# Recognizing a GIY-YIG nuclease surface with a helical minibinder

A surface that mixes hydrocarbon side chains with exposed backbone and charged groups poses a double problem: a partner must cover the nonpolar parts while replacing the hydrogen bonds that the polar parts make with water. The target here, a GIY-YIG nuclease family protein from Bacteroidales, presents such a surface to a three-helix minibinder of 91 residues. Every structure, and every gain, loss or neutral effect described, is a computational estimate rather than a measurement.

Target sequence: MMKISDALNEEELSRLASHTVKIGDVYEMTMTEANGIKPKAGDSSRDKYFIVLGFDSNGIAYGGVIINSQINRNLPAHLKMYHMPIKQSKYPFLRYDSFVDCVRLKVAYPQKFNEWNYLGEIDDYDVELIIGTVKESPAESEERLAQFGL

Starting binder: QKSREEIFKELAEFMLDRYEKAIKKKKDDDDDDDDDDDDDDEEELEEMKSYVESALSGYLSALKSAEETLDESEKESIFREYLRALLQKYF

Structure prediction before any mutation:
Amino acid sequence: MMKISDALNEEELSRLASHTVKIGDVYEMTMTEANGIKPKAGDSSRDKYFIVLGFDSNGIAYGGVIINSQINRNLPAHLKMYHMPIKQSKYPFLRYDSFVDCVRLKVAYPQKFNEWNYLGEIDDYDVELIIGTVKESPAESEERLAQFGL
Amino acid sequence: QKSREEIFKELAEFMLDRYEKAIKKKKDDDDDDDDDDDDDDEEELEEMKSYVESALSGYLSALKSAEETLDESEKESIFREYLRALLQKYF
């Protein structure tokens, strides 16, 4: 099956995405090392739920965080605390109760917007909590946050 | 800066351009049009173009009926929802 967005080129996609996407939106997309996802043995899932938190100055890179069903057991203890619980009862697009991984920002590229699938949005209160948690993470830098207007 | 209506019209123009290019490709001067493969891209692009034009009409109608009661934040939300639905539509 083909989407209308599949008929658009990369410049058209980035431009139209800038009029469509807002902070707090959740998109399902395939993510790789280019997006900040570290490959691991046993992590075969390529599709991630990405919460948009900010935009770079040129609108060519979107900063955000992903939702996972569990906290990575191999993370240092001091980083595990930078995960925010999120309930399926509040956000029905979730398959189950999950965690927003606020340890480090990930990046999504709107030039691939045709490959993204919209799932819903996070309410403003939870978005503010997520942003605050990312800003407090020792694994994230002020320069990286500023890159996406955070 | 482009208005919300102009952005929608720009999308309709992108679809028209893709459709016209598909038709022109079939009408090569030296190539026999009757032995060309059945190009589903042309048919899908025509469906997409028609859908975009219908969506623009629906958006303008919705905006017109509600414009007197909506603030700018609400208008932007309606626009974003229509545009997202359009870009996410499978054919």
């Amino acid at each position: 099956m083909m989407k209308i967005s599949d008929a658009l080129n990369e410049e058209e996609l980035s431009r139209l995405a800038s009029h469509t996407v807002k902070i707090g939106d959740v998109y399902e997309m395939t993510m790789t090392e280019a997006n900040g996802i570290k490959p691991k043995a046993g992590d075969s899932s390529r599709d991630k739920y990405f919460i948009v938190l900010g935009f770079d100055s040129n609108g060519i890179a979107y900063g955000g965080v992903i939702i996972n069903s569990q906290i990575n057991r191999n993370l240092p203890a001091h980083l595990k605390m930078y995960h925010m619980p999120i309930k399926q009862s509040k956000y029905p697009f979730l398959r189950y109760d999950s965690f927003v991984d606020c340890v480090r920002l990930k990046v999504a590229y709107p030039q691939k917007f045709n490959e993204w699938n919209y799932l819903g949005e996070i309410d403003d209160y939870d978005v503010e909590l997520i942003i605050g948690t990312v800003k407090e993470s020792p694994a994230e830098s002020e320069e990286r946050l500023a890159q996406f207007g955070l | 800066q482009k208005s919300r209506e102009e952005i929608f019209k720009e999308l309709a123009e992108f679809m028209l351009d893709r459709y016209e290019k598909a038709i022109k490709k079939k009408k090569d001067d030296d190539d026999d049009d009757d032995d060309d493969d059945d190009d589903d891209d042309e048919e899908e692009l025509e469906e997409m173009k028609s859908y975009v034009e219908s969506a623009l009409s629906g958006y303008l109608s919705a905006l017109k009926s509600a414009e007197e009661t909506l603030d700018e934040s609400e208008k932007e939300s309606i626009f974003r929802e229509y545009l997202r639905a359009l870009l996410q539509k499978y054919f």

The site comprises the target's N-terminal stretch, from Met1 to Lys22, and a second segment from Phe113 to Tyr118. Each candidate is made from, and compared with, the best design so far, called the baseline.

## Helix 1 and the C-terminal tail

For the L11A/F14L/I78L candidate, the interface is predicted to bind better than that of the starting design. Binder Leu11 lies against target Leu8, whereas the smaller Ala11 meets target Leu16. Binder Leu14 keeps the phenylalanine's contacts with target Leu8 and Glu12, and position 78 has no steady partner before or after. Binder Arg80 also gains hydrogen bonds to the backbone of target Thr20 and Val21. Less bulk on helix 1 may let the binder settle more snugly, although this candidate cannot separate the edits. All three enter the baseline.

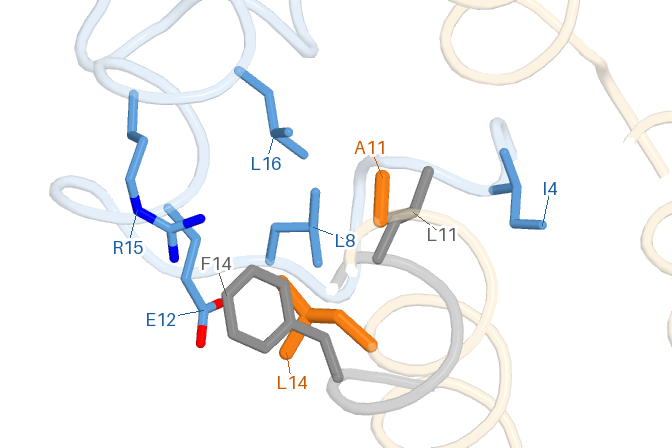
Binder edits F14L and L11A near target Ile4, Leu8, Glu12, Arg15 and Leu16, with old side chains gray, new ones orange and target residues blue. The close-ups each come from a single predicted structure, whose polar contacts are dashed; the text goes by what most predictions agree on, which may be fewer bonds.

The F91K candidate, modelled in complex with the target, is seemingly a weaker binder. The binder's terminal residue keeps its main-chain hydrogen bond to target Met2, but its side chain leaves target Ile4 for Met2. A positive charge plausibly suits these nonpolar neighbours poorly. The baseline retains Phe91.

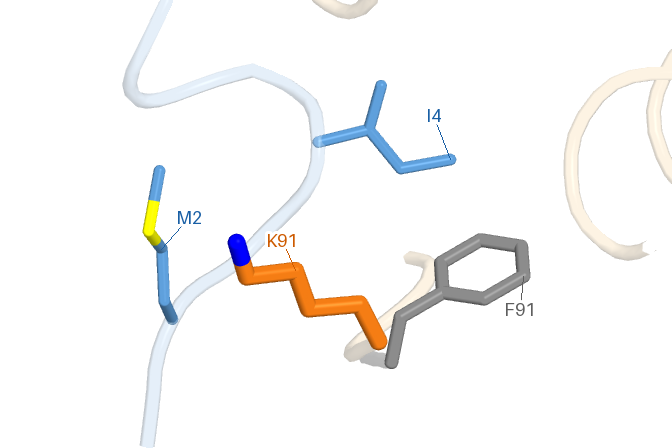
Binder edit F91K beside target Met2 and Ile4.

Computationally, the binder carrying F91M binds comparably to the baseline. Binder Met91 preserves both the main-chain bond to target Met2 and the contact with target Ile4, which suggests that a flexible nonpolar chain can stand in for the aromatic ring. The edit is not adopted.

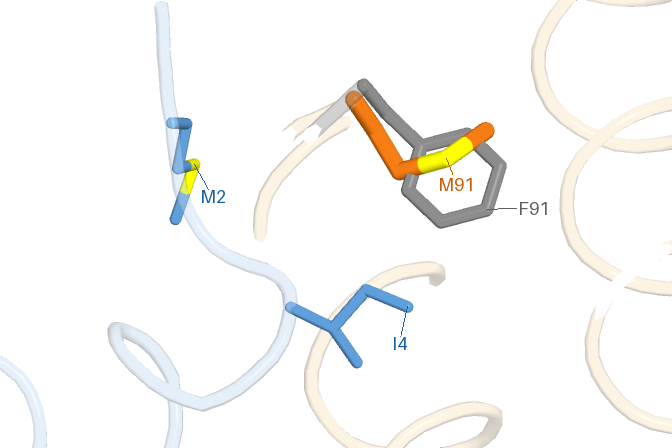
Binder edit F91M beside target Met2 and Ile4.

With A22L, the modelled association seems to improve. Neither alanine nor leucine at this helix 1 position touches the target steadily, and binder Arg80 loses a hydrogen bond to the backbone of target Thr20, so the contacts do not explain the gain. Leucine may improve packing within the binder. It joins the baseline.

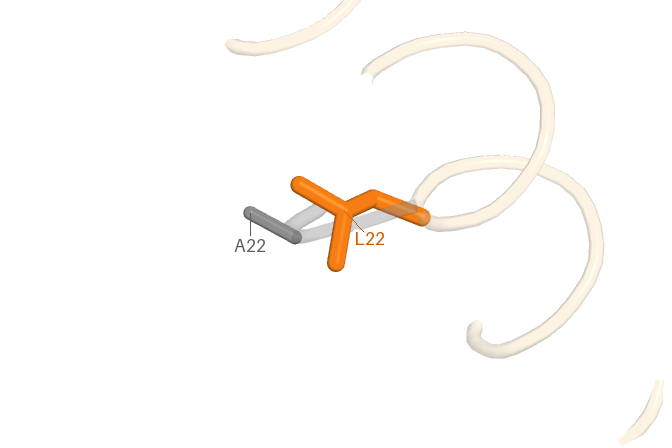
Binder edit A22L, with no target residue close enough to be drawn.

## Helix 3 and its neighbours across the nonpolar patch

With L86I/L87V/F91L in place, predicted binding falls steeply. In the baseline, binder Leu86 covers target Ile4, while Leu87 touches target Ser5, Leu16 and Phe113 and hydrogen-bonds through its backbone to Ser5. Of these contacts, only that between the new Val87 and target Phe113 survives. Binder Leu91 abandons target Met2 for Ser5, Leu13, Phe113 and Asn114, and the whole binder shifts. Isoleucine and valine branch close to the backbone and may lack leucine's reach from a helix, but no single edit can be blamed. The candidate is set aside.

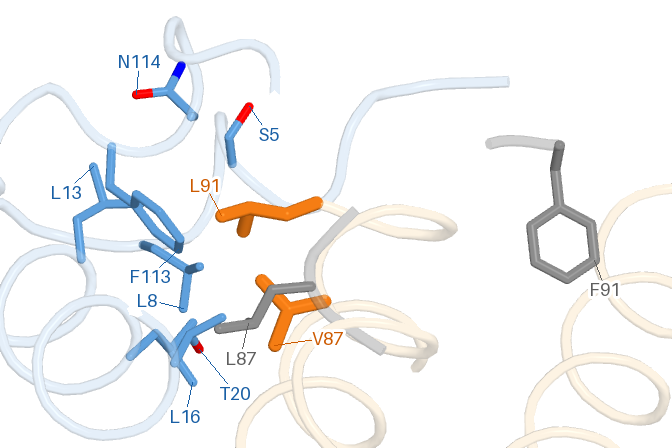
Binder edits F91L and L87V near target Ser5, Leu13, Leu16, Phe113 and Asn114, with the old binder laid onto the new pose.

The next candidate, Y19F/L87V/Y90W, is a predicted regression from the baseline. On helix 1, binder Phe19 still touches target Ile4 and Ala7 but lacks the hydroxyl with which Tyr19 bonds to the Ile4 backbone. Binder Val87 keeps its backbone bond to target Ser5 and its contacts with Leu16 and Phe113, yet no longer rests against Ser5. In the tail, Trp90 adds contact with target Met2 and forfeits the tyrosine's hydrogen bond to target Asn117. The missing hydroxyls and the shorter side chain could each contribute, and none of the edits is kept.

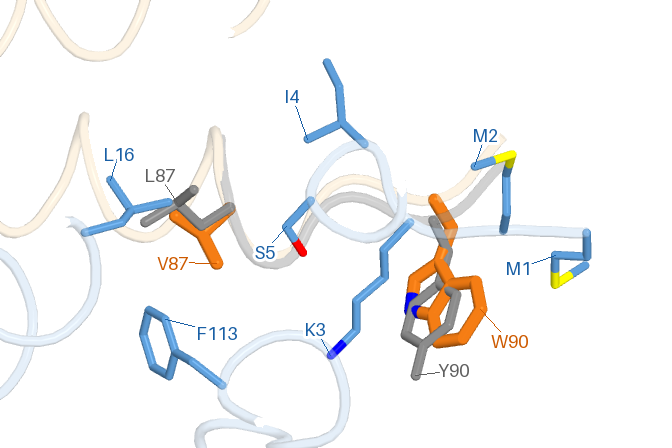
Binder edits L87V and Y90W with target Met1 through Ser5, Leu16 and Phe113.

For the A11L/L83I candidate, the interface is predicted to bind far worse. Binder Leu11 reaches target His19 as well as Leu16, while position 83 on helix 3 trades target His19 for Thr20. Farther away, binder Tyr19 loses its hydrogen bond to target Ile4, and binder Met48 and Tyr51 release target Met2 and Ile4, respectively. Altered packing at one end of the site appears to loosen the other. The baseline stands.

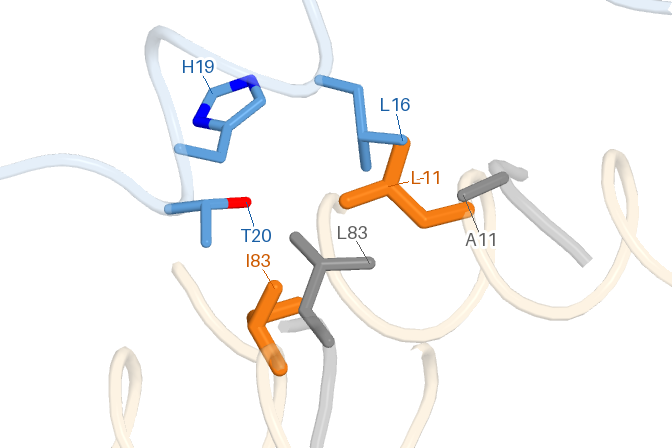
Binder edits L83I and A11L near target Leu16, His19 and Thr20.

The R80D/Q88Y/F91W candidate, as modelled, is seemingly a much weaker binder. Binder Asp80 hydrogen-bonds to target His19 in place of the arginine's contact with target Lys22. Binder Gln88 bonds to the backbone of target Trp116 and Tyr118, whereas Tyr88 only grazes Tyr118. Binder Trp91 leaves the target's N-terminus for Phe113, Asn114 and the Trp116 backbone, and the binding position changes. Losing the glutamine amide, which can both donate and accept hydrogen bonds, is one plausible cost among several. These edits are dropped.

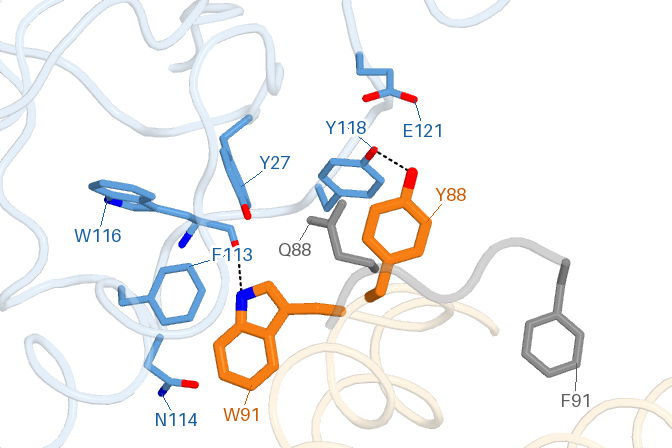
Binder edits F91W and Q88Y near target Phe113, Asn114, Trp116 and Tyr118, with the old binder laid onto the new pose.

Computationally, the binder carrying A11L alone binds much less favorably than the baseline. Leucine again adds target His19 to alanine's contact with Leu16, and binder Glu10 gains a salt bridge to target Arg15. However, binder Tyr19 lets go of target Ile4, and binder Met48 of target Met2. The predicted penalty therefore does not require L83I, and it suggests that a larger residue at position 11 acts as a wedge in this baseline. Ala11 stays.

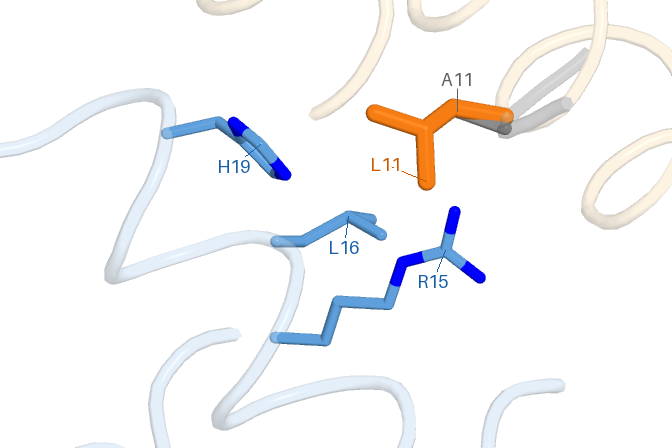
Binder edit A11L beside target Arg15, Leu16 and His19.

## Helix 2 and the target's N-terminus

With E44Q, the modelled association seems to hold. Glutamate and glutamine at this helix 2 position both merely brush target Met2, so removing the charge apparently matters little by itself. The baseline is unchanged.

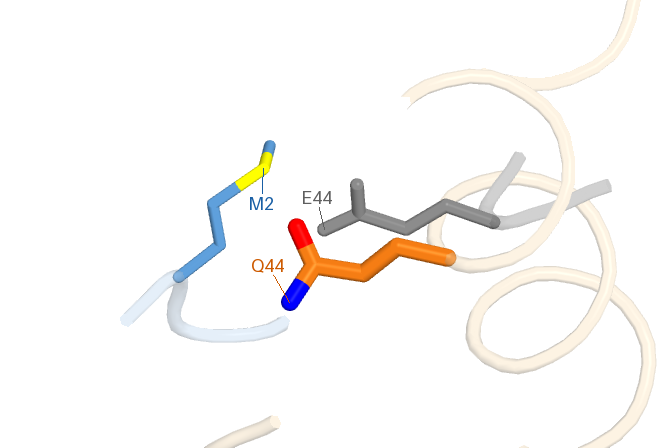
Binder edit E44Q beside target Met2.

With E44Q/F91L in place, predicted binding rises. Binder Gln44 now settles against target Met2, and binder Met48 gains contact with target Lys3. Binder Leu91 keeps the main-chain bond to target Met2 while giving up phenylalanine's contact with Ile4, so that contact seems dispensable. Since E44Q alone is neutral, the gain probably comes from leucine or from the pairing, perhaps through a closer fit around the target's N-terminus. Both edits are carried forward.

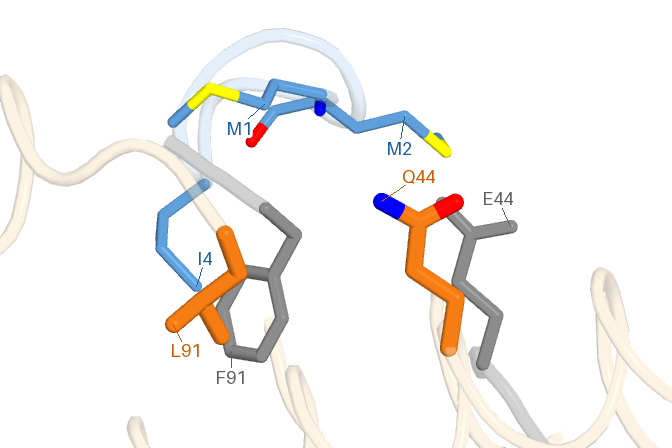
Binder edits F91L and E44Q near target Met1, Met2 and Ile4.

The M48Y candidate marks a computed step down from the new baseline. Binder Met48 lies along target Met2, Lys3 and Ile4, whereas tyrosine engages only Ile4 and hydrogen-bonds to its backbone. Binder Tyr19 loses its own bond to that backbone, binder Arg18 its bond to target Ala7, and binder Gln44 its contact with target Met2. The rigid ring seems to displace interactions that flexible methionine accommodates. Met48 is retained.

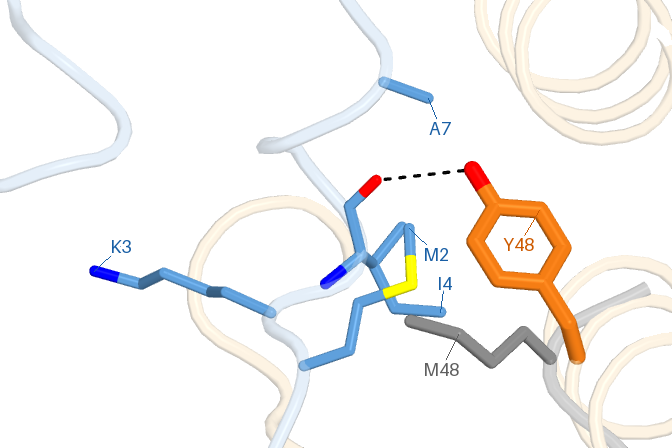
Binder edit M48Y with target Met2, Lys3, Ile4 and Ala7.

For the Y51F/L86K candidate, the interface is expected to bind far worse. In the baseline, binder Tyr51 and Leu86 close on target Ile4 from helices 2 and 3. The candidate cannot be placed reliably on the target, so its contacts are unknown. Burying a lysine charge against isoleucine would likely be costly, though the loss of the tyrosine hydroxyl may also matter. Neither edit is kept.

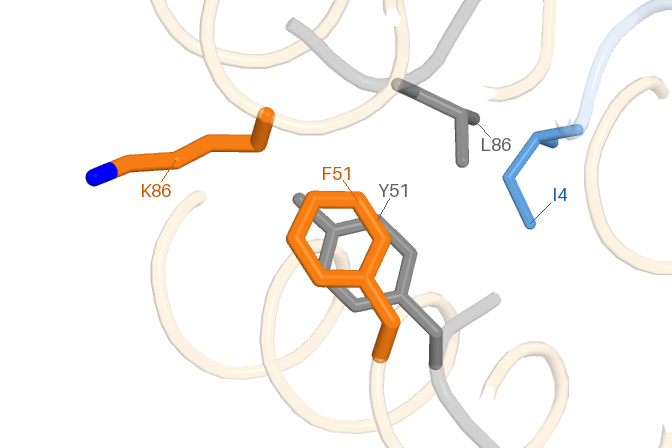
Binder edits Y51F and L86K around target Ile4, with the candidate laid onto the earlier design's pose.

## Helix 3 near target His19

The F79I candidate, modelled with the target, is seemingly no different as a binder. Binder Phe79 leans on target His19, while isoleucine finds no lasting partner. At target Thr20, a backbone hydrogen bond from binder Arg80 disappears and a contact with binder Arg84 appears. The ring's contribution seems modest or readily offset, and the baseline keeps Phe79.

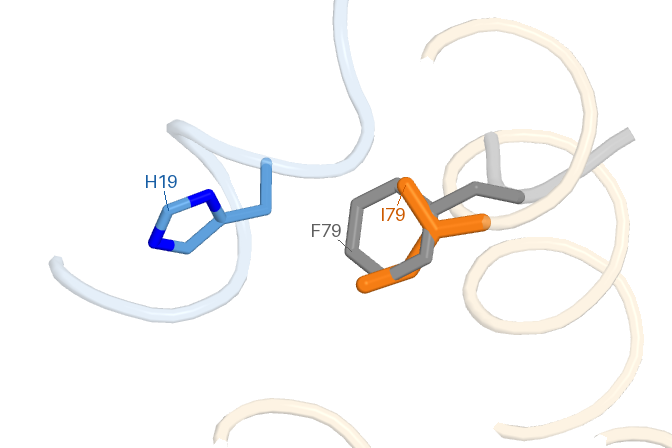
Binder edit F79I beside target His19.

Computationally, the binder carrying S77A binds on a par with the baseline. Neither residue makes sustained contact with the target, and alanine's greater preference for helices brings no evident benefit. Ser77 remains.

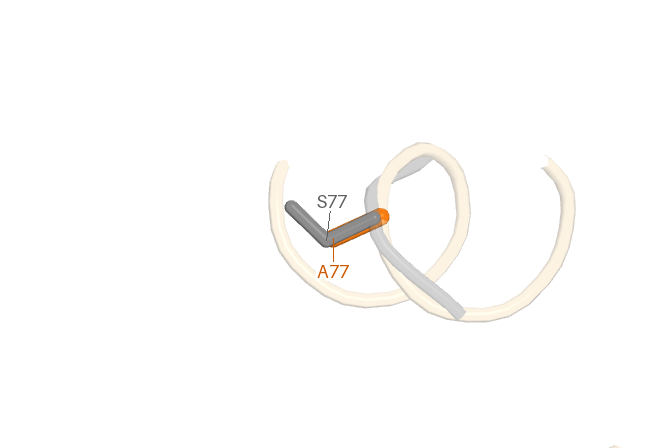
Binder edit S77A, with no target residue close enough to be drawn.

With F79P, the modelled association seems to deteriorate sharply. Binder position 79 loses target His19 and the binder moves, separating its Ala11 from target Leu16 and its Met15 from target Leu8, and breaking the bond from its Tyr19 to target Ile4. Isoleucine gives up the same His19 contact without a predicted penalty, so the likelier cause is distortion of helix 3 by proline, which has no backbone NH to donate. The edit is rejected.

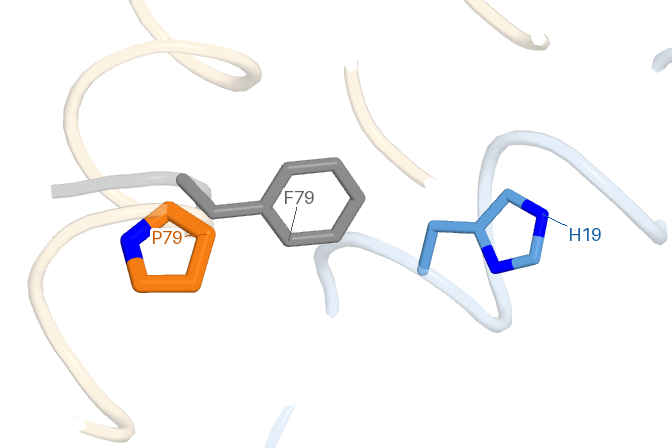
Binder edit F79P beside target His19.

## The assembled interface

The best design is the E44Q/F91L candidate, whose full set of edits is L11A/F14L/A22L/E44Q/I78L/F91L. It is predicted to bind far better than the starting design, and its interface is modelled with confidence.

Final binder: QKSREEIFKEAAELMLDRYEKLIKKKKDDDDDDDDDDDDDDEEQLEEMKSYVESALSGYLSALKSAEETLDESEKESLFREYLRALLQKYL

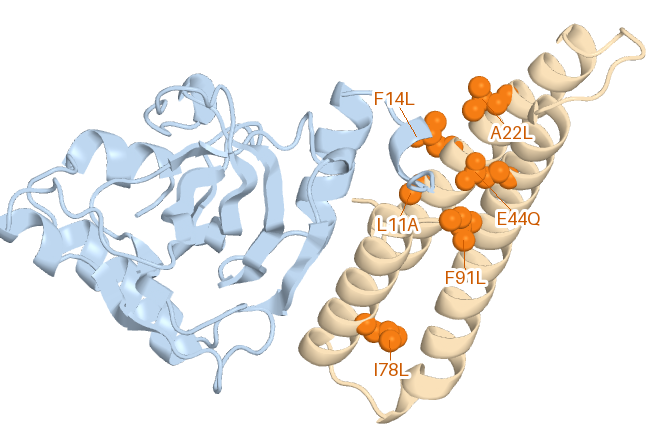
The whole final complex, with the target pale blue, the binder pale orange and side chains that differ from the start as orange spheres.

The predictions favor a binder that surrounds target Ile4 with uncharged, largely nonpolar side chains, here Met48, Tyr51, Val52 and Leu86, and extends Leu87 toward target Leu16 and Phe113. They favor small alanine at binder position 11, flexible methionine over tyrosine at 48, and leucine over alanine at 22. At binder position 91 they prefer a nonpolar residue that keeps the main-chain bond to target Met2, with leucine alongside Gln44 faring best.

The favored models also satisfy the target's backbone: binder Arg18 bonds to target Ala7 while forming a salt bridge with Glu12, binder Tyr19 bonds to target Ile4, and binder Gln88 to target Trp116 and Tyr118. The Tyr19 bond disappears in most candidates predicted to be weaker, although no edit tests it alone.

The predictions disfavor leucine's bulk at binder position 11, lysine at 91 and proline at 79. On the less direct evidence of combined edits, they also caution against charge at 86, β-branched residues at 86 and 87, and an aromatic replacement for Gln88. In these models, an added local contact seldom pays when it loosens the hold on the target's N-terminus.